A minibinder against a DinB family protein, swap by swap

The starting design is a minibinder of 64 residues, with a helix and three strands. It lays its strands and a long loop against a DinB family protein from Roseivirga, whose sequence here may be just one domain. All structures and outcomes below are computer predictions, not measurements.

Target: MKVRSEDFVNQSIHRLNDILSHVEALTQDLSYEELNTQEAAGKWSILQCLKHLSLANGIYVENIEKAFKKYPQQKDEVFSGHWKGNWFTSMITPKESGEIKNTMKTMKSMDPEKALDAQETIDEFFRIHRAFIGLMDQSRNYSLNKVKVPTALGPLVKLRLGDAFRFLLGHTERHLLQIKRIRSAVA

Starting binder: MITAKELIDEIEKEYGVKFEELPDDDDDGSIEYAAPYPLDNDIYIVFVIVVWDDDSFTFVSALV

Structure prediction before any mutation:
């Protein structure tokens, strides 16, 4: 993909603000019991989706803040998405088949039976993602192509700054769809 | 001592996944291999193996 950097940042901020408005609307009238209710046995609750997003996306907030201290404020006029960024973004996009390929052995993950504090979880989600909007606005002073941001996989796996935004937006949108589905089941 | 190829082969066999080579944008001579492993329709584990120019490697994973 190739887009004007200014347009890309504007669109990214609009998308994240829209996601946050949807999360607020989907959660504000649910009880704490409903927010902690799993969609089904072994599946996540709405709060677990929000907690996961805060943990995963929060790593990017910290890493981008550090990157802004290291890189020159030298913006590019055009952002060009990299193939690695395309791979990560496409991985989280629903496919037509939608099928689980192979689950013969389950890796350890978050405990889906663990109840979470609703107010704490919701407040942290909004804190993290509002901070991210601020970083997207600050990114106007930086190269979306040349600034490299470590991923949640650790310091050795990096994305271009613009690709980190693409991944975060797609990742958060996918779990927003999950939240919408859970709400329909538990509300 | 296990090689990156042997680790890739073992994970592909164990989890039924296929690693893809990802071009690295950093010009450090490394090669990244990545594979998604779905836990369900909503949640994935991503495996990544970074092979360095001295043939050492680093294995990492994350929940997505």
């Amino acid at each position: 993909m190739k887009v004007r950097s200014e347009d890309f940042v504007n669109q990214s901020i609009h998308r994240l603000n829209d996601i946050l408005s949807h999360v607020e609307a989907l959660t504000q009238d649910l009880s704490y019991e409903e927010l902690n209710t799993q969609e089904a046995a072994g599946k996540w609750s709405i709060l677990q989706c929000l907690k996961h997003l805060s943990l995963a996306n929060g790593i990017y907030v910290e890493n981008i803040e550090k990157a802004f201290k290291k890189y020159p404020q030298q913006k590019d006029e055009v952002f060009s998405g990299h193939w690695k960024g395309n791979w990560f973004t496409s991985m989280i996009t629903p496919k037509e088949s939608g099928e689980i390929k192979n689950t013969m052995k389950t890796m350890k993950s978050m405990d889906p039976e663990k109840a979470l504090d609703a107010q704490e979880t919701i407040d942290e989600f909004f804190r993290i993602h509002r901070a991210f909007i601020g970083l997207m606005d600050q990114s106007r002073n930086y190269s979306l192509n040349k600034v490299k941001v470590p991923t949640a996989l650790g310091p050795l796996v990096k994305l271009r700054l613009g690709d980190a935004f693409r991944f975060l937006l797609g990742h958060t949108e996918r779990h927003l769809l999950q939240i919408k589905r859970i709400r329909s089941a538990v509300a | 001592m296990i090689t990156a190829k042997e680790l890739i082969d073992e994970i592909e066999k164990e989890y039924g996944v296929k690693f893809e080579e990802l071009p690295d944008d950093d010009d450090d001579g490394s090669i990244e291999y990545a594979a998604p492993y779905p836990l369900d329709n909503d949640i994935y584990i991503v495996f990544v193996i970074v092979v360095w120019d001295d043939d050492s490697f680093t294995f990492v994973s994350a929940l997505v």

The binder's Leu22, Pro36 and Val46 gather around target Trp87, while its Val48, Val60 and Ala62 cover target Leu153. Charges flank these nonpolar patches: binder Glu32 pairs with target Lys84, and binder Asp42 with target Arg181. Each trial makes one or more swaps in the parent, the leading design at that point, and is judged against it.

Trial 1. If the binder carried E20K and P23T, would it bind more strongly? Prediction: No, binding stays about the same. In the binder's long loop, Lys20 rests against target Trp87 without the hydrogen bond Glu20 made, and Thr23 only grazes target Trp83, which Pro23 lay against. Binder Asp25 also loses its salt bridge to target Arg160. These losses have no clear net cost, and the parent is kept.

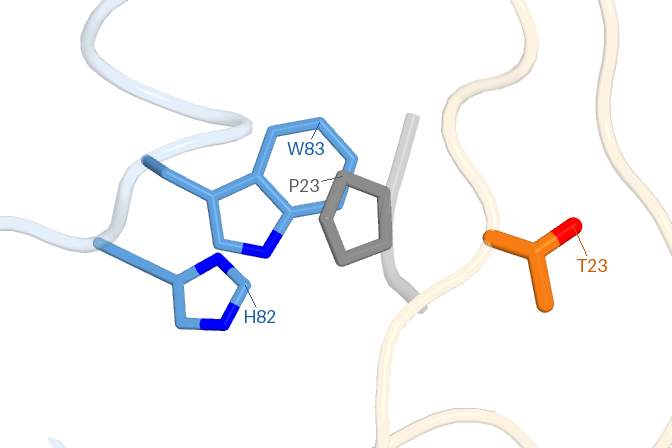
P23T near target His82 and Trp83, with the old side chain in gray, the new one in orange and target residues in blue. In every panel, a dashed line is a polar contact in that particular model; some don't hold up in repeat predictions, and the text doesn't count them.

Trial 2. Would E14L with P36F compromise the binder's hold? Prediction: Unlikely; the hold probably stays the same. In the parent, helix residue Glu14 brushes target Lys105, and Pro36, on the first strand, sits against target Trp87 and Met91. The variant cannot be placed reliably, so the tie says little about whether phenylalanine fits there. Neither swap is adopted.

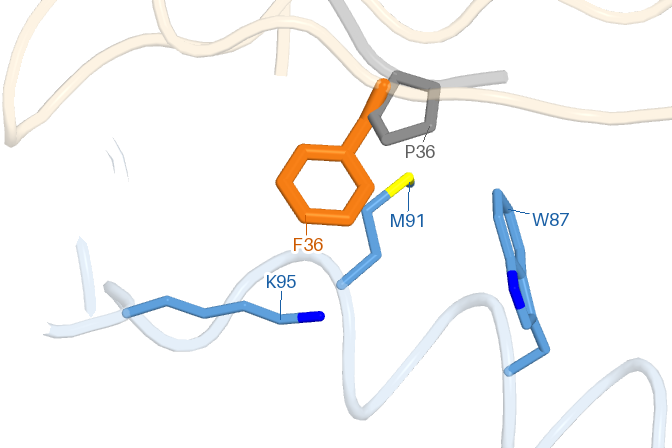
P36F with target Trp87, Met91 and Lys95.

Trial 3. Is A35L with L63H favourable or unfavourable for binding? Prediction: Unfavourable. The parent's Ala35 hardly reaches target Trp87, while Leu63, on the third strand, nestles against target Trp44, His52 and Ser109. A polar histidine may suit that spot less well, but the variant's position is uncertain and the added bulk at 35 could also be responsible. The parent stays.

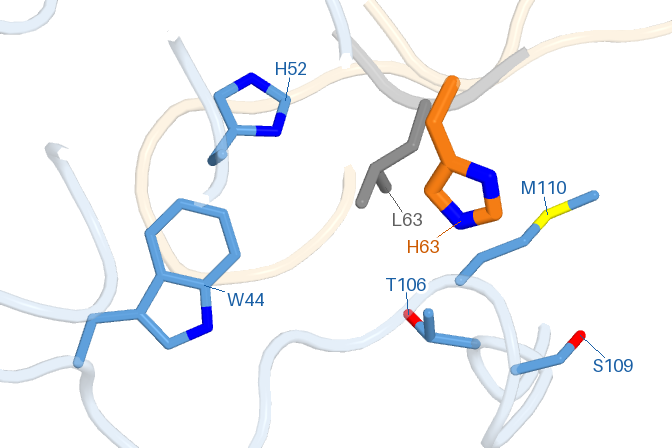
L63H with target Trp44, His52, Thr106, Ser109 and Met110.

Trial 4. What happens to affinity when E32Q and D42N are introduced? Prediction: Affinity rises. Both swaps turn an acid into its neutral amide. On the first strand, Gln32 trades a salt bridge with target Lys84 for hydrogen bonds to that lysine and to the backbone of target Leu156. An amide can donate a hydrogen bond, which a charged carboxylate cannot.

In the binder's short loop, Asn42 gives up the salt bridge to target Arg181 but escapes the like charge of target Glu39, and its backbone still bonds to target Arg174. The binder also shifts, bringing its Asn41 against target residues 42 to 44. Either swap could account for the gain, and both go into the new parent.

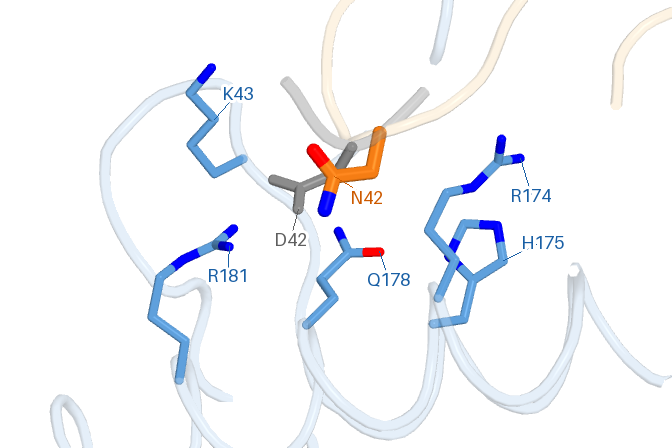
D42N with target Lys43, Arg174, His175, Gln178 and Arg181.

Trial 5. If the binder carried Y37D, would its binding get stronger? Prediction: No, it weakens instead. Tyr37, on the first strand, touched target Thr103, Lys105 and Met107 at the start but has no consistent partner in this parent. The variant has no dependable placement either, so contacts do not explain the loss. Aspartate generally suits strands poorly, which may contribute. Tyrosine is retained.

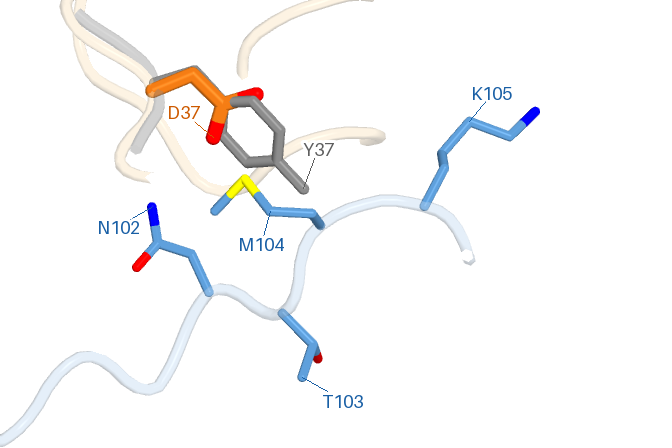
Y37D with target Asn102, Thr103, Met104 and Lys105.

Trial 6. Would A34G compromise the binder's hold? Prediction: Unlikely; the hold probably tightens. Ala34, on the first strand, presses its methyl group against target Trp87, whereas Gly34 scarcely meets the ring. The binder shifts again: Asn41 lets go of target residues 42 to 44, Asn42 hydrogen-bonds to target Arg181, and Leu63 regains the contact with target Trp44 and His52 that it lost in trial 4. Removing the methyl, or freeing the backbone, may let the sheet settle better. A34G joins the parent.

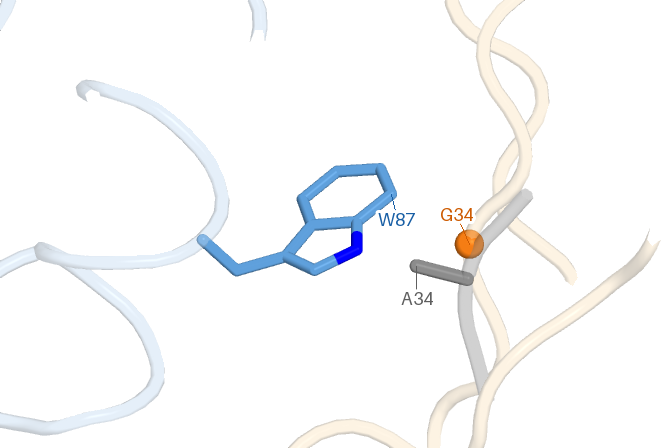
A34G beside target Trp87.

Trial 7. Is P23Y with Y44S favourable or unfavourable for binding? Prediction: Strongly favourable. Tyr23 keeps the long loop against target Trp83 and adds a backbone-to-backbone hydrogen bond with target Lys84. Proline has no backbone NH and restricts the chain's shape, so replacing it plausibly allows this closer fit. Next door, binder Leu22 gains contact with target Trp83, and binder Asp24 forms a salt bridge with target Lys84.

On the second strand, Ser44 hydrogen-bonds to target Arg174, where Tyr44 simply leaned on it. Binder Val64 loses its contacts with target Phe167 and Arg174, but the balance is still a large predicted gain. Both swaps are carried forward, their separate shares unknown.

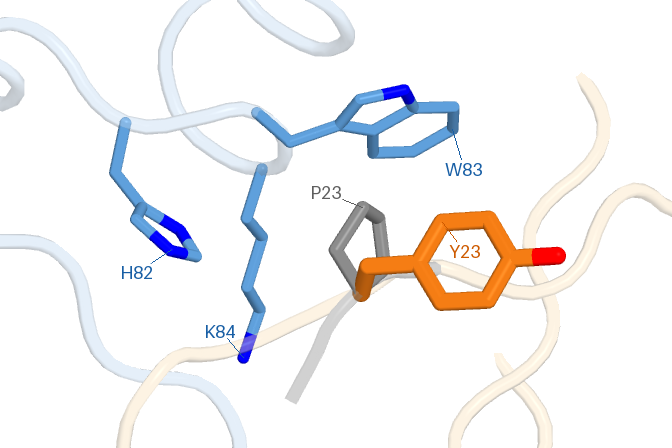
P23Y with target His82, Trp83 and Lys84.

Trial 8. What happens to affinity when E20L and E21A are introduced? Prediction: Affinity falls sharply. Binder residue 20 exchanges its hydrogen bond to target Trp87 for nonpolar contact with target Trp83, which residue 21 only skims before and after. Binder Asp24 no longer lies against target Lys84, nor binder Leu63 against target His52. Trial 1 lost the same hydrogen bond at no clear cost, so the cause may be a wider disturbance of the loop. Both glutamates stay.

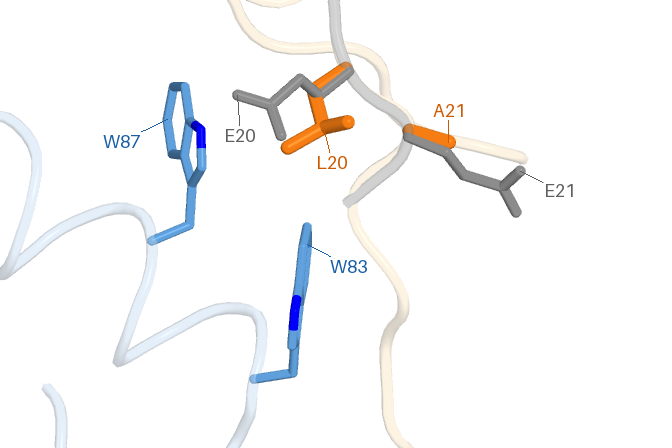
E20L and E21A with target Trp83 and Trp87.

Trial 9. If the binder carried L39S, would it bind more strongly? Prediction: No, it weakens greatly. Leu39, on the first strand, makes only glancing contact with target Ile100 and Met110, and Ser39 does likewise with target Ile100 and Lys101. Binder Ile43 slips off target Gln178, but such small changes hardly explain the drop. The leucine may help shape the binder itself, and it remains in the parent.

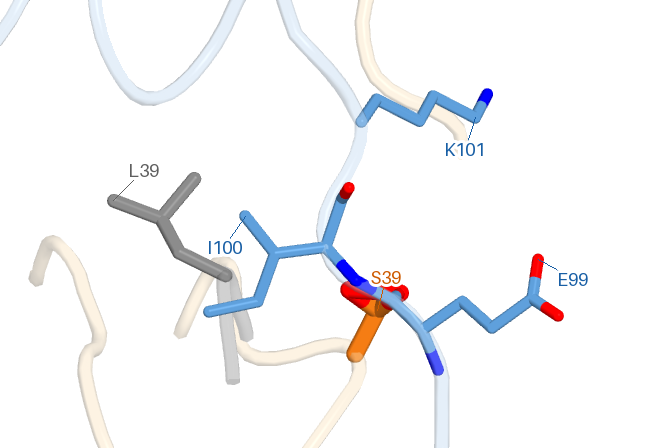
L39S with target Glu99, Ile100 and Lys101, the old binder overlaid on the new pose.

Trial 10. Would N41S with V60E compromise the binder's hold? Prediction: Yes, it likely does. In the short loop, Ser41 gains a hydrogen bond to target Arg181, which Asn41 only brushed. On the third strand, Glu60 still meets target Leu153, but puts a charge where valine offered a nonpolar surface. The cost of shielding that charge from water may outweigh the new bond, though the swaps are not tested apart. Neither is kept.

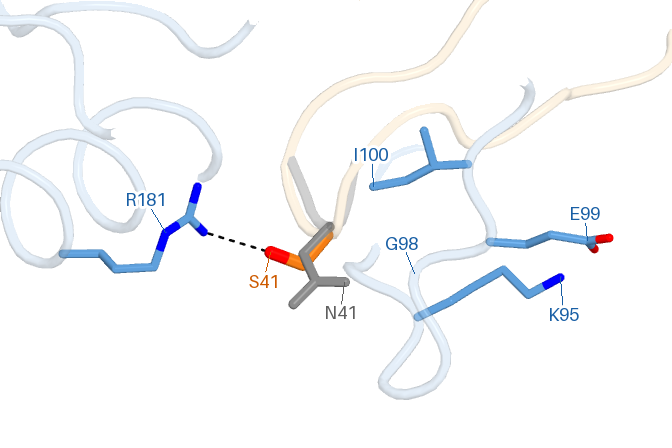
N41S with target Lys95, Gly98, Glu99, Ile100 and Arg181.

Trial 11. Is Y37L favourable or unfavourable for binding? Prediction: Strongly unfavourable. In the current parent, Tyr37 lies against target Asn102, while the leucine variant finds no trustworthy position on the target. Since both an acid and an aliphatic side chain fare worse here, tyrosine's broad ring may matter, either at the interface or in supporting the sheet. The parent is unchanged.

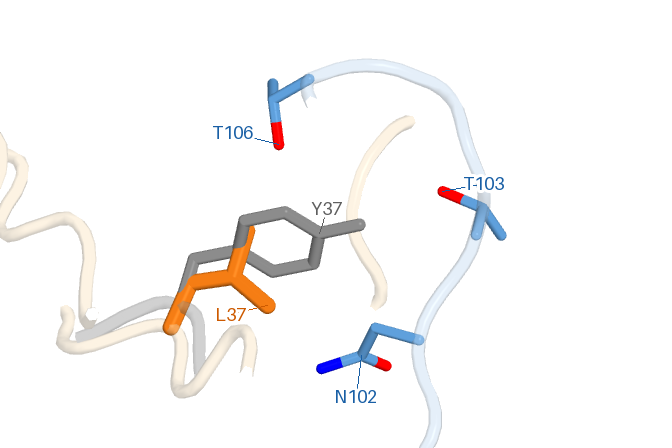
Y37L with target Asn102, Thr103 and Thr106, the variant overlaid on the earlier design's pose.

Trial 12. What happens to affinity when Y23W and L63E are introduced? Prediction: Affinity falls steeply. The parent's Tyr23 sits against target Trp83 and its Leu63 against target Trp44 and His52, but the variant's contacts are too uncertain to read. Tryptophan may be too large, or glutamate too polar. The latter would agree with trial 3, although both replacements of Leu63 come with a second swap. The pair is dropped.

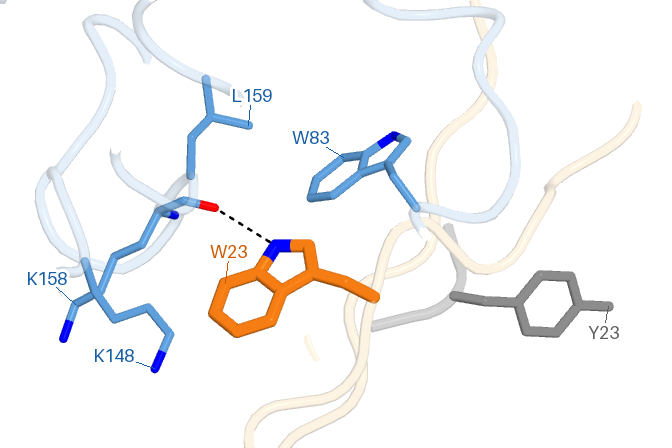
Y23W with target Trp83, Lys148, Lys158 and Leu159.

Trial 13. If the binder carried P36K, would its binding get stronger? Prediction: No, it becomes much weaker. Pro36 fits a compact, nonpolar ring against target Trp87 and Met91, and a long, charged lysine probably suits that surface poorly. The variant cannot be positioned with confidence, so this is only an inference. It does agree with trial 2, where a pair including nonpolar phenylalanine came out level. Proline stays.

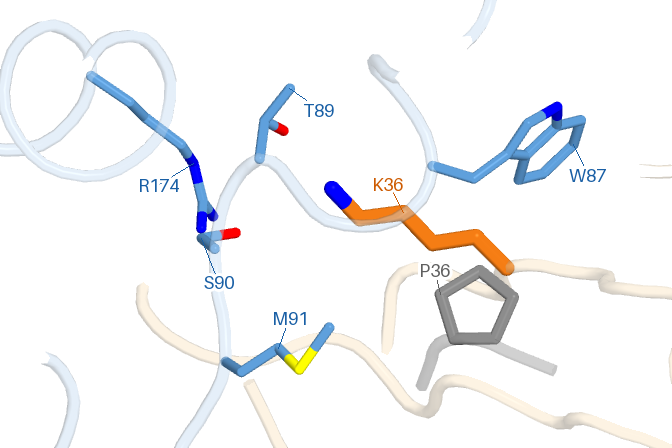
P36K with target Trp87, Thr89, Ser90, Met91 and Arg174.

Trial 14. Would Y23F compromise the binder's hold? Prediction: Unlikely; the hold probably stays the same. Phe23 preserves both the contact with target Trp83 and the backbone hydrogen bond to target Lys84, so tyrosine's hydroxyl appears dispensable. With nothing gained, the parent keeps Tyr23.

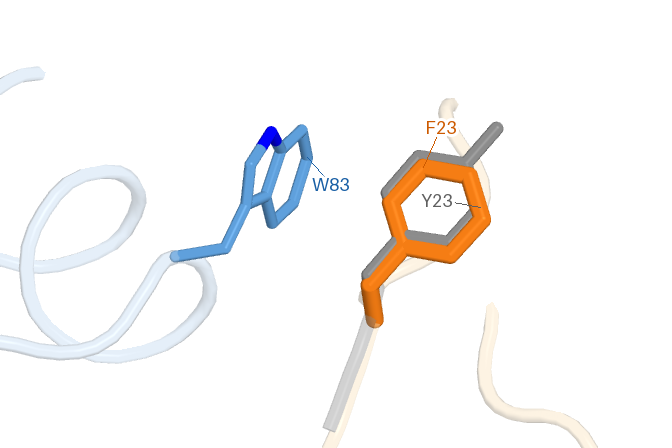
Y23F beside target Trp83.

Trial 15. Is D40E favourable or unfavourable for binding? Prediction: Strongly unfavourable. Asp40, on the first strand, forms a salt bridge with target Arg181 despite lying near target Glu39. Glu40 has the same charge and an extra methylene, yet loses that bridge and only grazes target Gly42 and Lys105. Binder Asn42 loses hydrogen bonds to target Arg181 and the backbone of target Arg174, while binder Asn41 swings back toward target residues 42 to 44. The longer side chain seems to pull this polar network out of line, and Asp40 is retained.

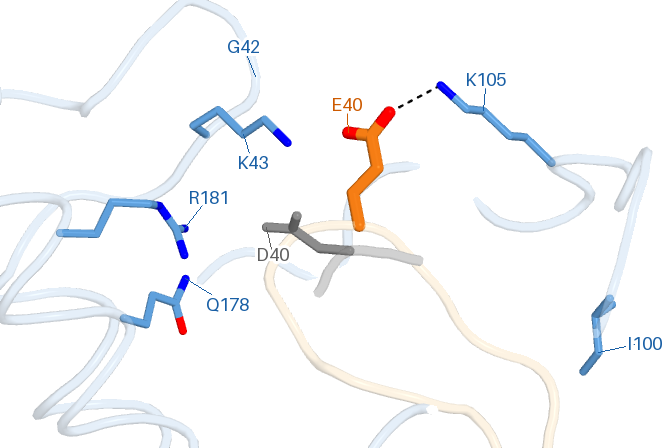
D40E with target Gly42, Lys43, Ile100, Lys105, Gln178 and Arg181.

Trial 16. What happens to affinity when P38T is introduced? Prediction: Affinity falls sharply. Thr38 still touches target Ile100, as Pro38 does, but the backbone hydrogen bond to target Asn102 disappears. Proline's rigidity may hold this part of the first strand in the shape that bond needs. The swap is not kept.

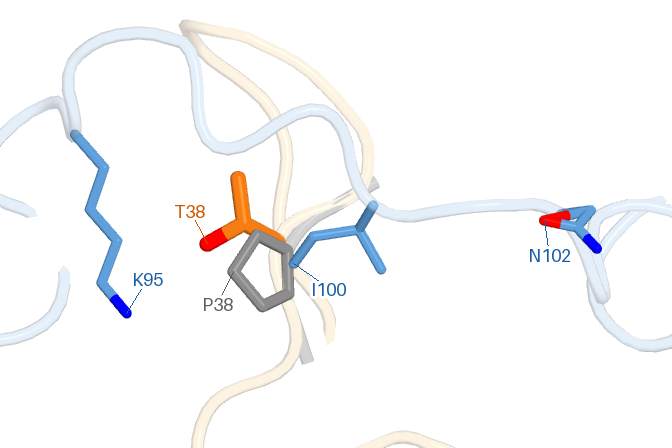
P38T with target Lys95, Ile100 and Asn102.

The best design overall is the one from trial 7, carrying P23Y, E32Q, A34G, D42N and Y44S. Its interface is modelled with confidence, and it is predicted to bind far better than the starting design.

Final binder: MITAKELIDEIEKEYGVKFEELYDDDDDGSIQYGAPYPLDNNISIVFVIVVWDDDSFTFVSALV

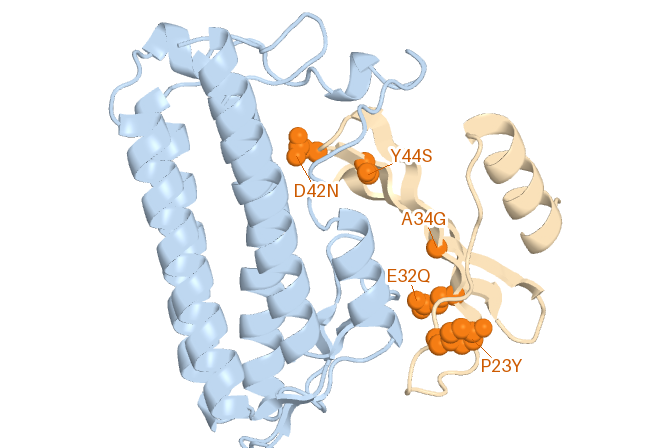
The final complex, with the target in pale blue, the binder in pale orange and side chains that differ from the start as orange spheres.

So what does this target want? The predictions favour nonpolar cover for its nonpolar patches: binder Leu22, Pro36 and Val46 around target Trp87, binder Val48, Val60 and Ala62 over target Leu153, and binder Leu63 against target Trp44 and His52. Of these, only Pro36 is swapped alone. They also favour tyrosine or phenylalanine at binder position 23 beside target Trp83, glycine at 34, and keeping Tyr37, Pro38 and Leu39.

At the polar edges, placement appears to matter as much as charge. The favoured design sets Asp24 and Gln32 against target Lys84, Asp25 and Asp26 against target Lys148, and the short side chains of Asp40, Asn42 and Ser44 against target Arg181 and Arg174. The predictions argue against lengthening Asp40, making both Glu20 and Glu21 nonpolar, or putting lysine at 36. More tentatively, they discourage polar or charged side chains at binder positions 60 and 63.